An asparagine on a helix of the target, an endonuclease from Bacteroides, offers hydrogen bonds in the middle of this site, with acidic patches to either side. The binder is a helical minibinder of 91 residues. All structures and outcomes here are computed, and none is measured.

Target: MKDKDFKRLEHKYKNYRKYSDGKEIAYGYRPDYVLYQEKEYIIFEFESGSSRKTFVGDMIKAAHFLRNERSGILVLVISLTEKVRDIASIAAHLRPYFEWVKNITKLNKIYIIDINAYYNGQRTLEVELPEFLEQVVMID

Starting binder: SKEKIMKKVIRLAEKLLKGVEKNPRLARFVRYLIAILRNAKTDEEQLSVIRSAVNMVKNQLKQGKGFTRKDKRRLRKAHKRLERLYKEFKQ

Modelled complex:
Amino acid sequence: MKDKDFKRLEHKYKNYRKYSDGKEIAYGYRPDYVLYQEKEYIIFEFESGSSRKTFVGDMIKAAHFLRNERSGILVLVISLTEKVRDIASIAAHLRPYFEWVKNITKLNKIYIIDINAYYNGQRTLEVELPEFLEQVVMID
Amino acid sequence: SKEKIMKKVIRLAEKLLKGVEKNPRLARFVRYLIAILRNAKTDEEQLSVIRSAVNMVKNQLKQGKGFTRKDKRRLRKAHKRLERLYKEFKQ
């Protein structure tokens, strides 16, 4: 799946509306998809063939955006490879950095999910519903 | 052939569904998994979804809550067979 295909999926969380689908929402910050309601944001980043540095970058940029009156959640949607074989290893890598940023920002949690679990070719899983929660690794 | 291996993967998932159909949570999971597998068309897509299926079944076993001993045994067996089919698909 390509980044443009990910942006065209129906991403769902309660009655939140689309805030952006790849547009710059802050200086130098262009997340793949964002849902929002009032001051609460759900930020989606799709990563294919990406390094661990990229996941840390995704988290730091999301945390930086989610300051002052903005708060929310990062959803990392991962296309697994032979080298990055499971989402648990990504979570383990991010956890010490998340512990640092959660105390000074309003990034409340990170969900990490395999793209093939998130989207079955017909529908996506709605964030925080039981089917979604069964497929993620959560950092909070 | 890769087409033959993919058919075996789908049949494995269908057998798993029948084995766990009395457990609504597991049945929902396996139906969703079957949809993922059937949606893959190219060799690259099929390799990706088989890899994901291995991990998804493994993650269900790790969560482990609310499963009978029979369901856990069925999931472990399916995981082992999926791993074998994944290795064959890569050859």

That asparagine is N116, initially met by the binder's I36, S48 and S52. Binder R25 and R28 face target E131 and E134, while binder R51 and K90 pair with target E82. Every swap is made in the template, meaning the best binder so far.

## Trial 1: positions 32, 48, 86

Swapping Y to R at position 32, S to N at 48 and Y to E at 86 comes out ahead in the prediction. R32 keeps the tyrosine's hydrogen bonds to the backbone of target A117 and Y118. N48 still bonds to target N116 and also reaches S79 and the L80 backbone. Binder E86 trades a hydrogen bond to target E82 for a salt bridge with R85, though E82's like charge stays close. The credit can't be divided, and all three enter the template.

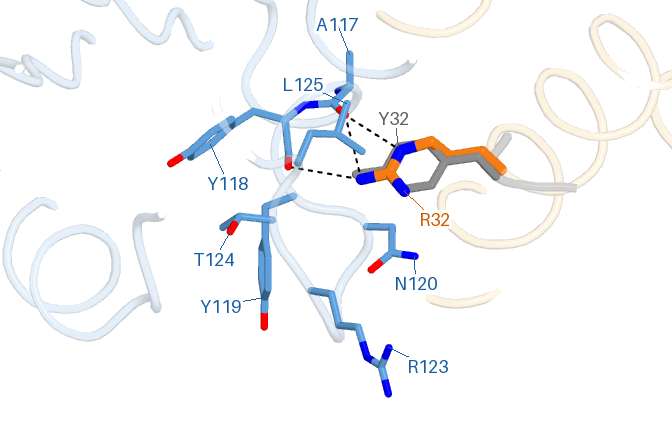
Y to R at 32 near target A117, Y118 and N120, with the old side chain gray, the new orange and the target's residues blue. Here and below, any dashes link polar atoms that lie close in one sampled model; the discussion ignores those that don't recur across predictions.

## Trial 2: positions 29, 32, 86

F to V at position 29, R to V at 32 and E to Y at 86 come out behind. Valine's side chain cannot make R32's hydrogen bonds, and Y86 gives up the salt bridge to target R85 while regaining a bond to E82. Either loss could matter. V29 only grazes the target, as F29 does.

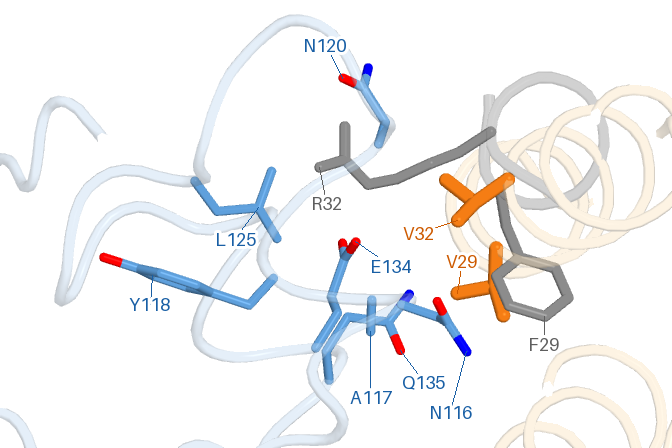
R to V at 32 and F to V at 29, near target A117, Y118 and Q135.

## Trial 3: positions 48, 62, 63

With N to S at position 48, K to Y at 62 and Q to F at 63, the prediction is about level, so the template stays. S48 keeps target N116 but loses S79 and L80. F63 exchanges a backbone hydrogen bond at target E134 for packing against A88 and V137, and Y62 finds no lasting partner. Gains and losses may cancel.

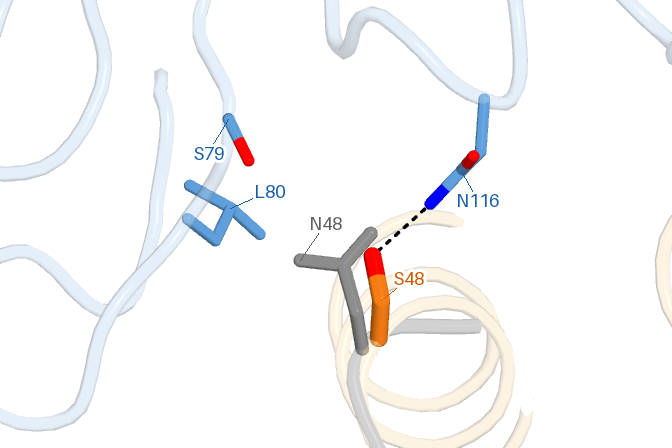
N to S at 48, near target S79, L80 and N116.

## Trial 4: positions 48, 51, 63

N to L at position 48, R to N at 51 and Q to Y at 63 land far behind, with no reliable placement on the target. The old contacts suggest why: leucine cannot supply N48's hydrogen bonds, and asparagine lacks the charge that pairs R51 with target E82.

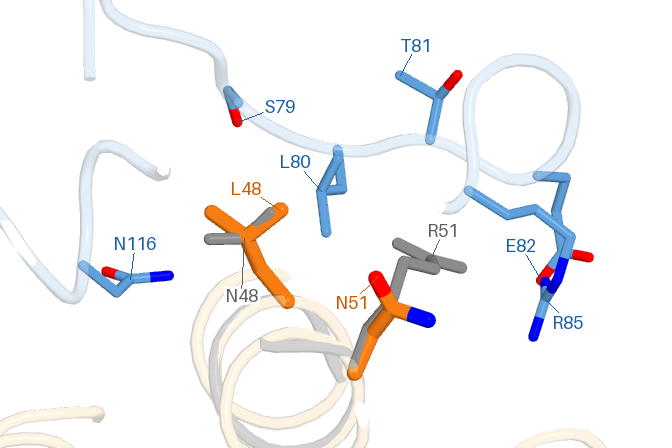
N to L at 48 and R to N at 51, overlaid on the template's pose near target E82 and N116.

## Trial 5: positions 28, 51, 60

Changing R to K at position 28, R to D at 51 and Q to K at 60 comes out far behind. The modelled complex is too uncertain to read, but D51 would plausibly turn attraction to target E82 into repulsion.

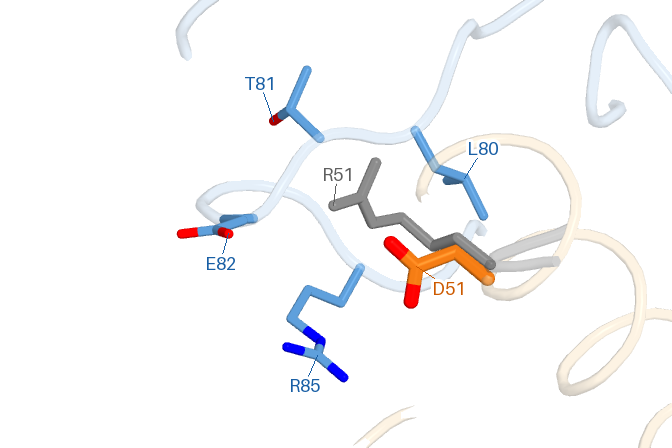
R to D at 51, near target L80, T81, E82 and R85.

## Trial 6: positions 25, 56, 86

R to Y at position 25, M to Y at 56 and E to D at 86 fall far behind, without a trustworthy docking. Tyrosine cannot keep R25's salt bridge to target E134, which may contribute. How Y56 fits where methionine meets target A117 is unknown.

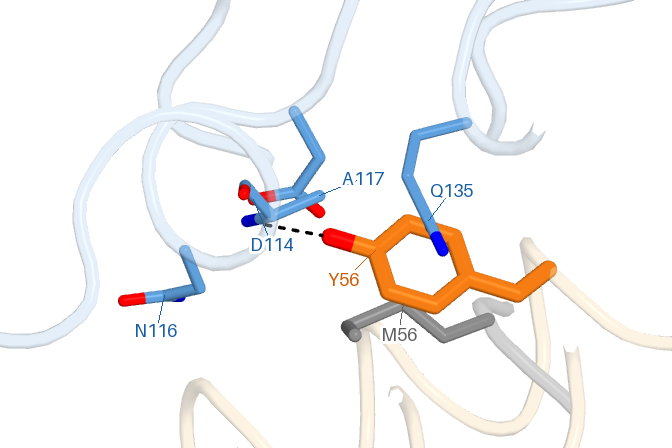
M to Y at 56, near target D114, A117 and Q135.

## Trial 7: positions 25, 52, 86

The prediction puts R to K at position 25, S to L at 52 and E to K at 86 far behind, and settles on no dependable arrangement. Leucine would remove the small serine's hydrogen bonds to target D114 and N116, and K86 would presumably face the like charge of target R85.

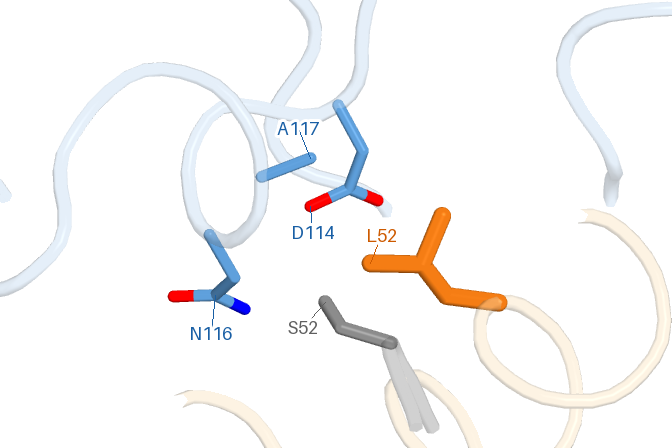
S to L at 52, near target D114, N116 and A117.

## Trial 8: positions 5, 36

I to V at position 5 with I to F at 36 comes out ahead, and both join the template. F36 lies against target N116 and N120 as isoleucine does, and binder A35 now meets N120 too. The flat ring may cover these amides better. Position 5 stays off the interface, though its effect isn't separated.

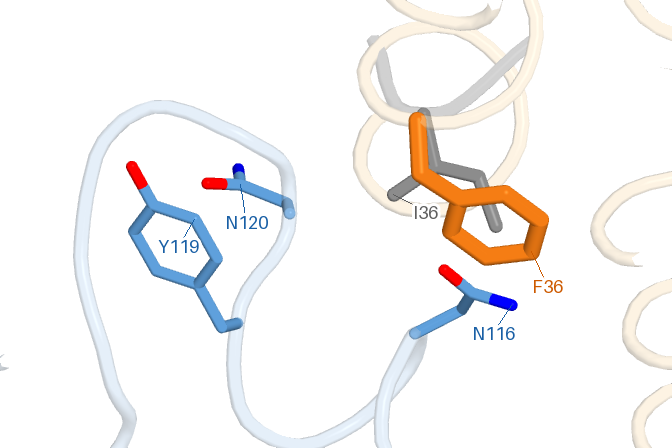
I to F at 36, near target N116, Y119 and N120.

## Trial 9: positions 36, 48, 63

F to I at position 36, N to D at 48 and Q to Y at 63 finish behind. D48 holds target N116 but loses S79 and the L80 backbone, probably because aspartate's side chain cannot donate hydrogen bonds. The ring at 36 is also gone, and Y63 leaves the target's E134 backbone for A88 and V137.

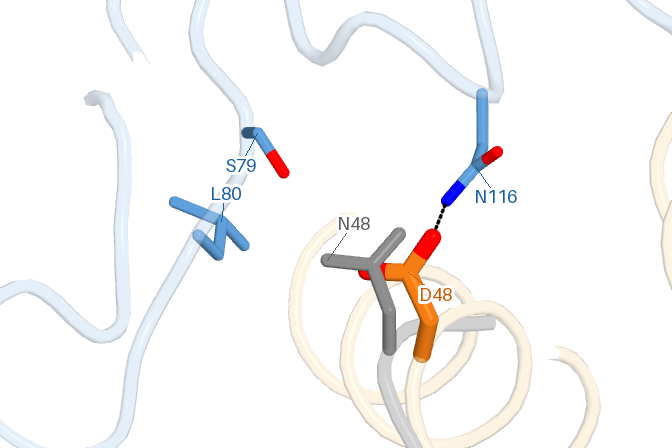
N to D at 48, near target S79, L80 and N116.

## Trial 10: positions 28, 36, 63

Swapping R to S at position 28, F to L at 36 and Q to I at 63 leaves the design far behind. Each gives something up: S28 the salt bridge to target E134, L36 the packing against target N120, and I63 the hydrogen bond to E134's backbone.

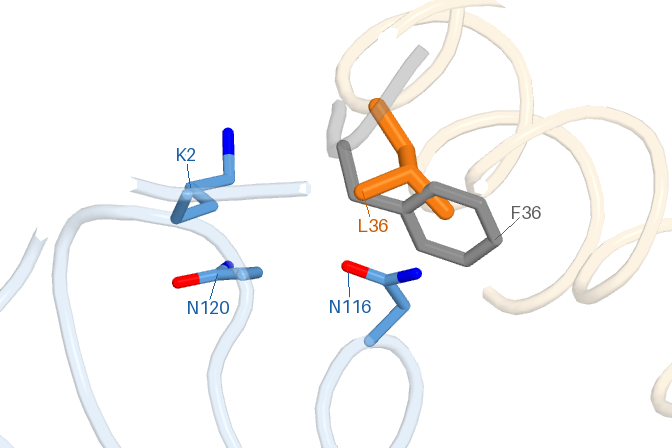
F to L at 36, near target N116 and N120.

## Trial 11: positions 51, 56, 86

R to Q at position 51, M to L at 56 and E to P at 86 come out far behind. L56 still rests on target A117, but the salt bridges to target E82 and R85 vanish with the binder's charges. Proline may also disturb the binder's fourth helix.

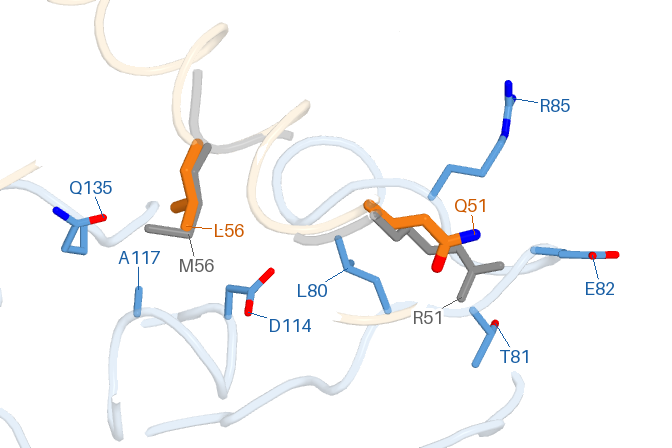
R to Q at 51 and M to L at 56, near target E82, R85 and A117.

## Trial 12: positions 56, 60

Pairing M to F at position 56 with Q to K at 60 ends far behind in the prediction. F56 spreads from target A117 onto D114 and N116, while K60 loses glutamine's faint contact with target E134 and Q135. Binder R25 and R28 lose packing and R32 loses its bond to target A117, which may outweigh the new contacts.

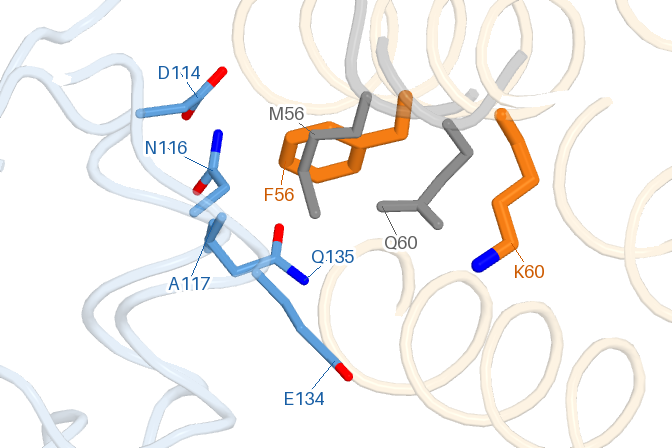
M to F at 56 and Q to K at 60, near target N116, A117 and E134.

## Trial 13: positions 54, 60

V to L at position 54 plus Q to K at 60 comes out behind. L54 just brushes target R85, K60 brushes target E134, and binder R25 stops resting against E134. These small shifts explain little.

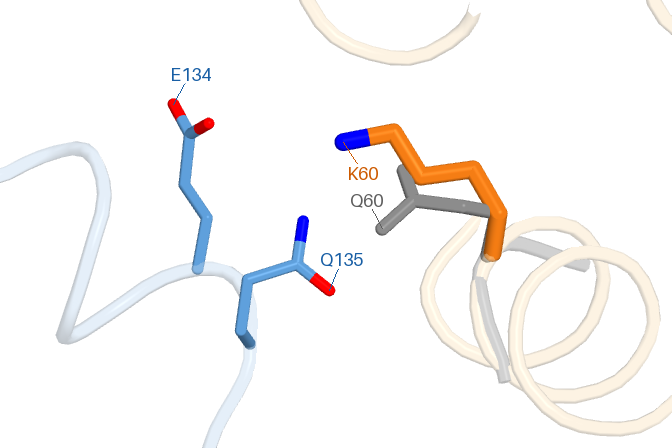
Q to K at 60, near target E134 and Q135.

## Trial 14: positions 12, 60

L to A at position 12 and Q to K at 60 also fall behind. Position 12 has no lasting target contact, and K60 forms no salt bridge with nearby target E134. The recurring lysine is a suspect, although the contacts show no clear cause.

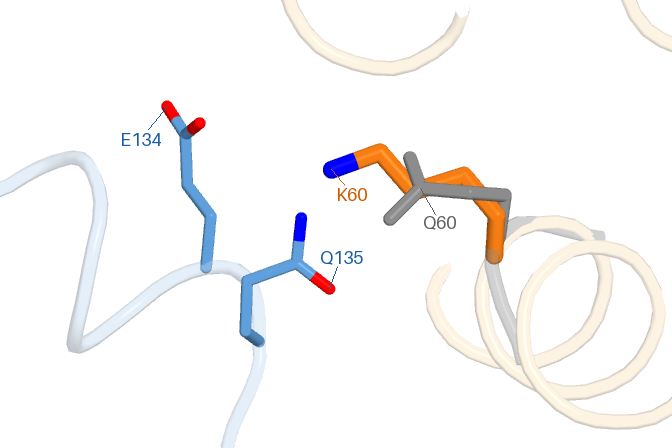
Q to K at 60, beside target E134 and Q135.

## Trial 15: positions 36, 56, 58

F to Y at position 36, M to L at 56 and K to A at 58 trail far behind. Y36 keeps target N116 but loses N120, and binder R32 lets go of the backbone at target Y118 and R123. The added hydroxyl may fit poorly. Meanwhile L56 retains target A117, and A58 drops a glancing contact with target D86.

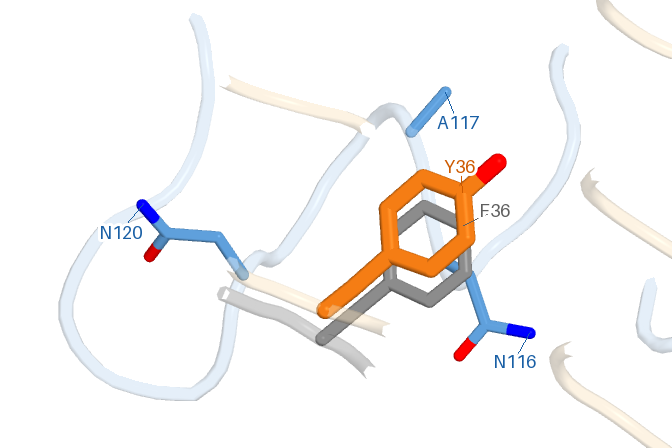
F to Y at 36, near target N116, A117 and N120.

## Trial 16: positions 25, 48

With R to Y at position 25 and N to D at 48, the design comes out far behind and cannot be placed with confidence. Removing a positive charge beside target E134 and a hydrogen bond donor beside target L80 could unsettle both ends of the interface.

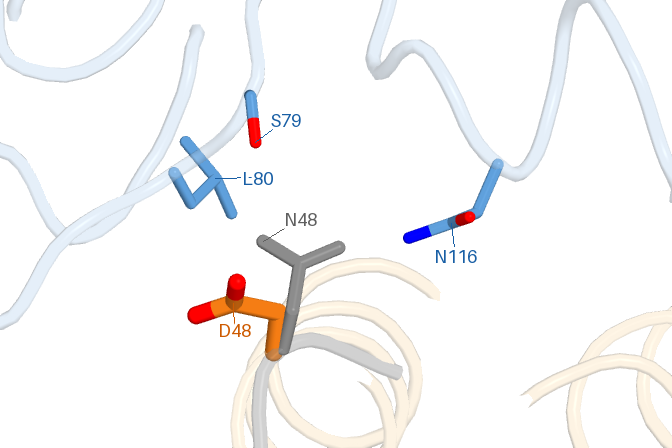
N to D at 48, overlaid on the template's pose near target S79, L80 and N116.

## Trial 17: positions 29, 36

F to S at position 29 and F to N at 36 come out far behind. S29 hydrogen bonds to target Q135, and N36 to the target's N116 backbone. These bonds apparently don't repay the lost aromatic packing against the same residues.

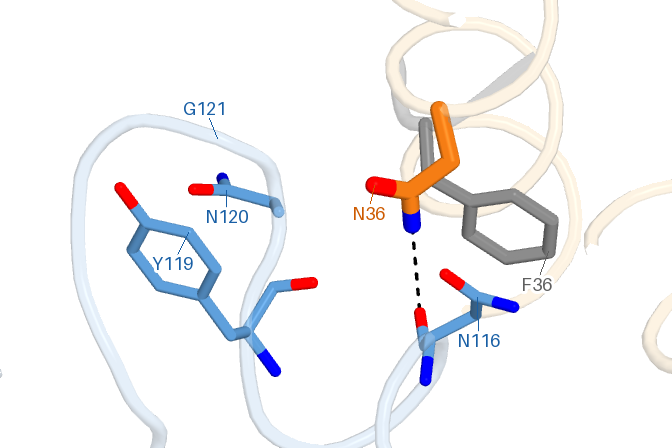
F to N at 36, near target N116, Y119 and N120.

## Trial 18: positions 54, 56, 62

V to L at position 54, M to F at 56 and K to I at 62 come out ahead in the prediction and are kept. The new side chains only skim target R85, Q135 and A88, respectively, and position 56 leaves target A117. Elsewhere, binder N23 gains a hydrogen bond to target E134 and binder R25 settles against P130 and E131, while R28 and R32 shed some contacts. The benefit may come from reseating the binder. F56 sits differently here than in trial 12, so its value probably depends on the accompanying swaps.

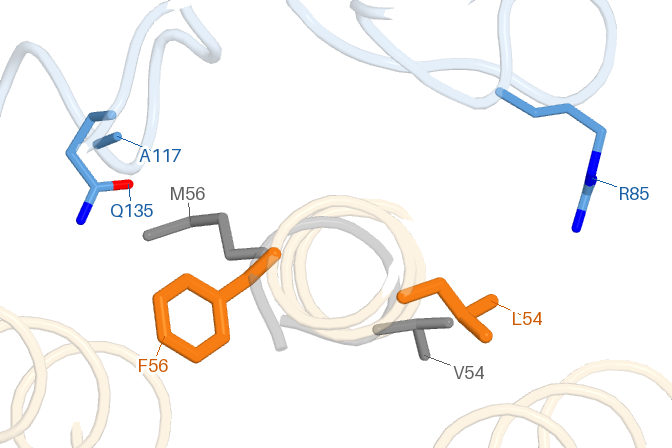
M to F at 56 and V to L at 54, near target R85, A117 and Q135.

## What the target wants

The best design carries the swaps of trials 1, 8 and 18, and comes out far ahead of the start, with a confidently predicted interface.

Final binder: SKEKVMKKVIRLAEKLLKGVEKNPRLARFVRRLIAFLRNAKTDEEQLNVIRSALNFVKNQLIQGKGFTRKDKRRLRKAHKRLERLEKEFKQ

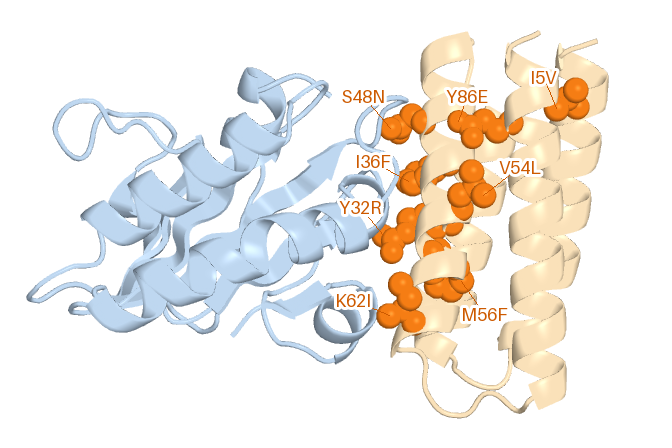
The final complex, target pale blue and binder pale orange, with side chains that differ from the start as orange spheres.

In the middle of the site, the predictions favor binder F36 over target N116 and N120, F29 against A117 and Q135, and R32 reaching the A117 backbone. Beside these they favor small, neutral hydrogen bonders for target N116: S52 and N48, though serine at 48 holds level in one combination.

On the flanks they favor complementary charge, with binder R25 and R28 facing target E134 and E131, binder R51 facing target E82, and binder E86 facing target R85. Position 56 takes methionine, or phenylalanine alongside L54 and I62.

The predictions disfavor combinations that remove those charges, replace either ring at 29 or 36, or introduce D48, L52 or K60. Since no swap is tried alone, each preference remains an inference.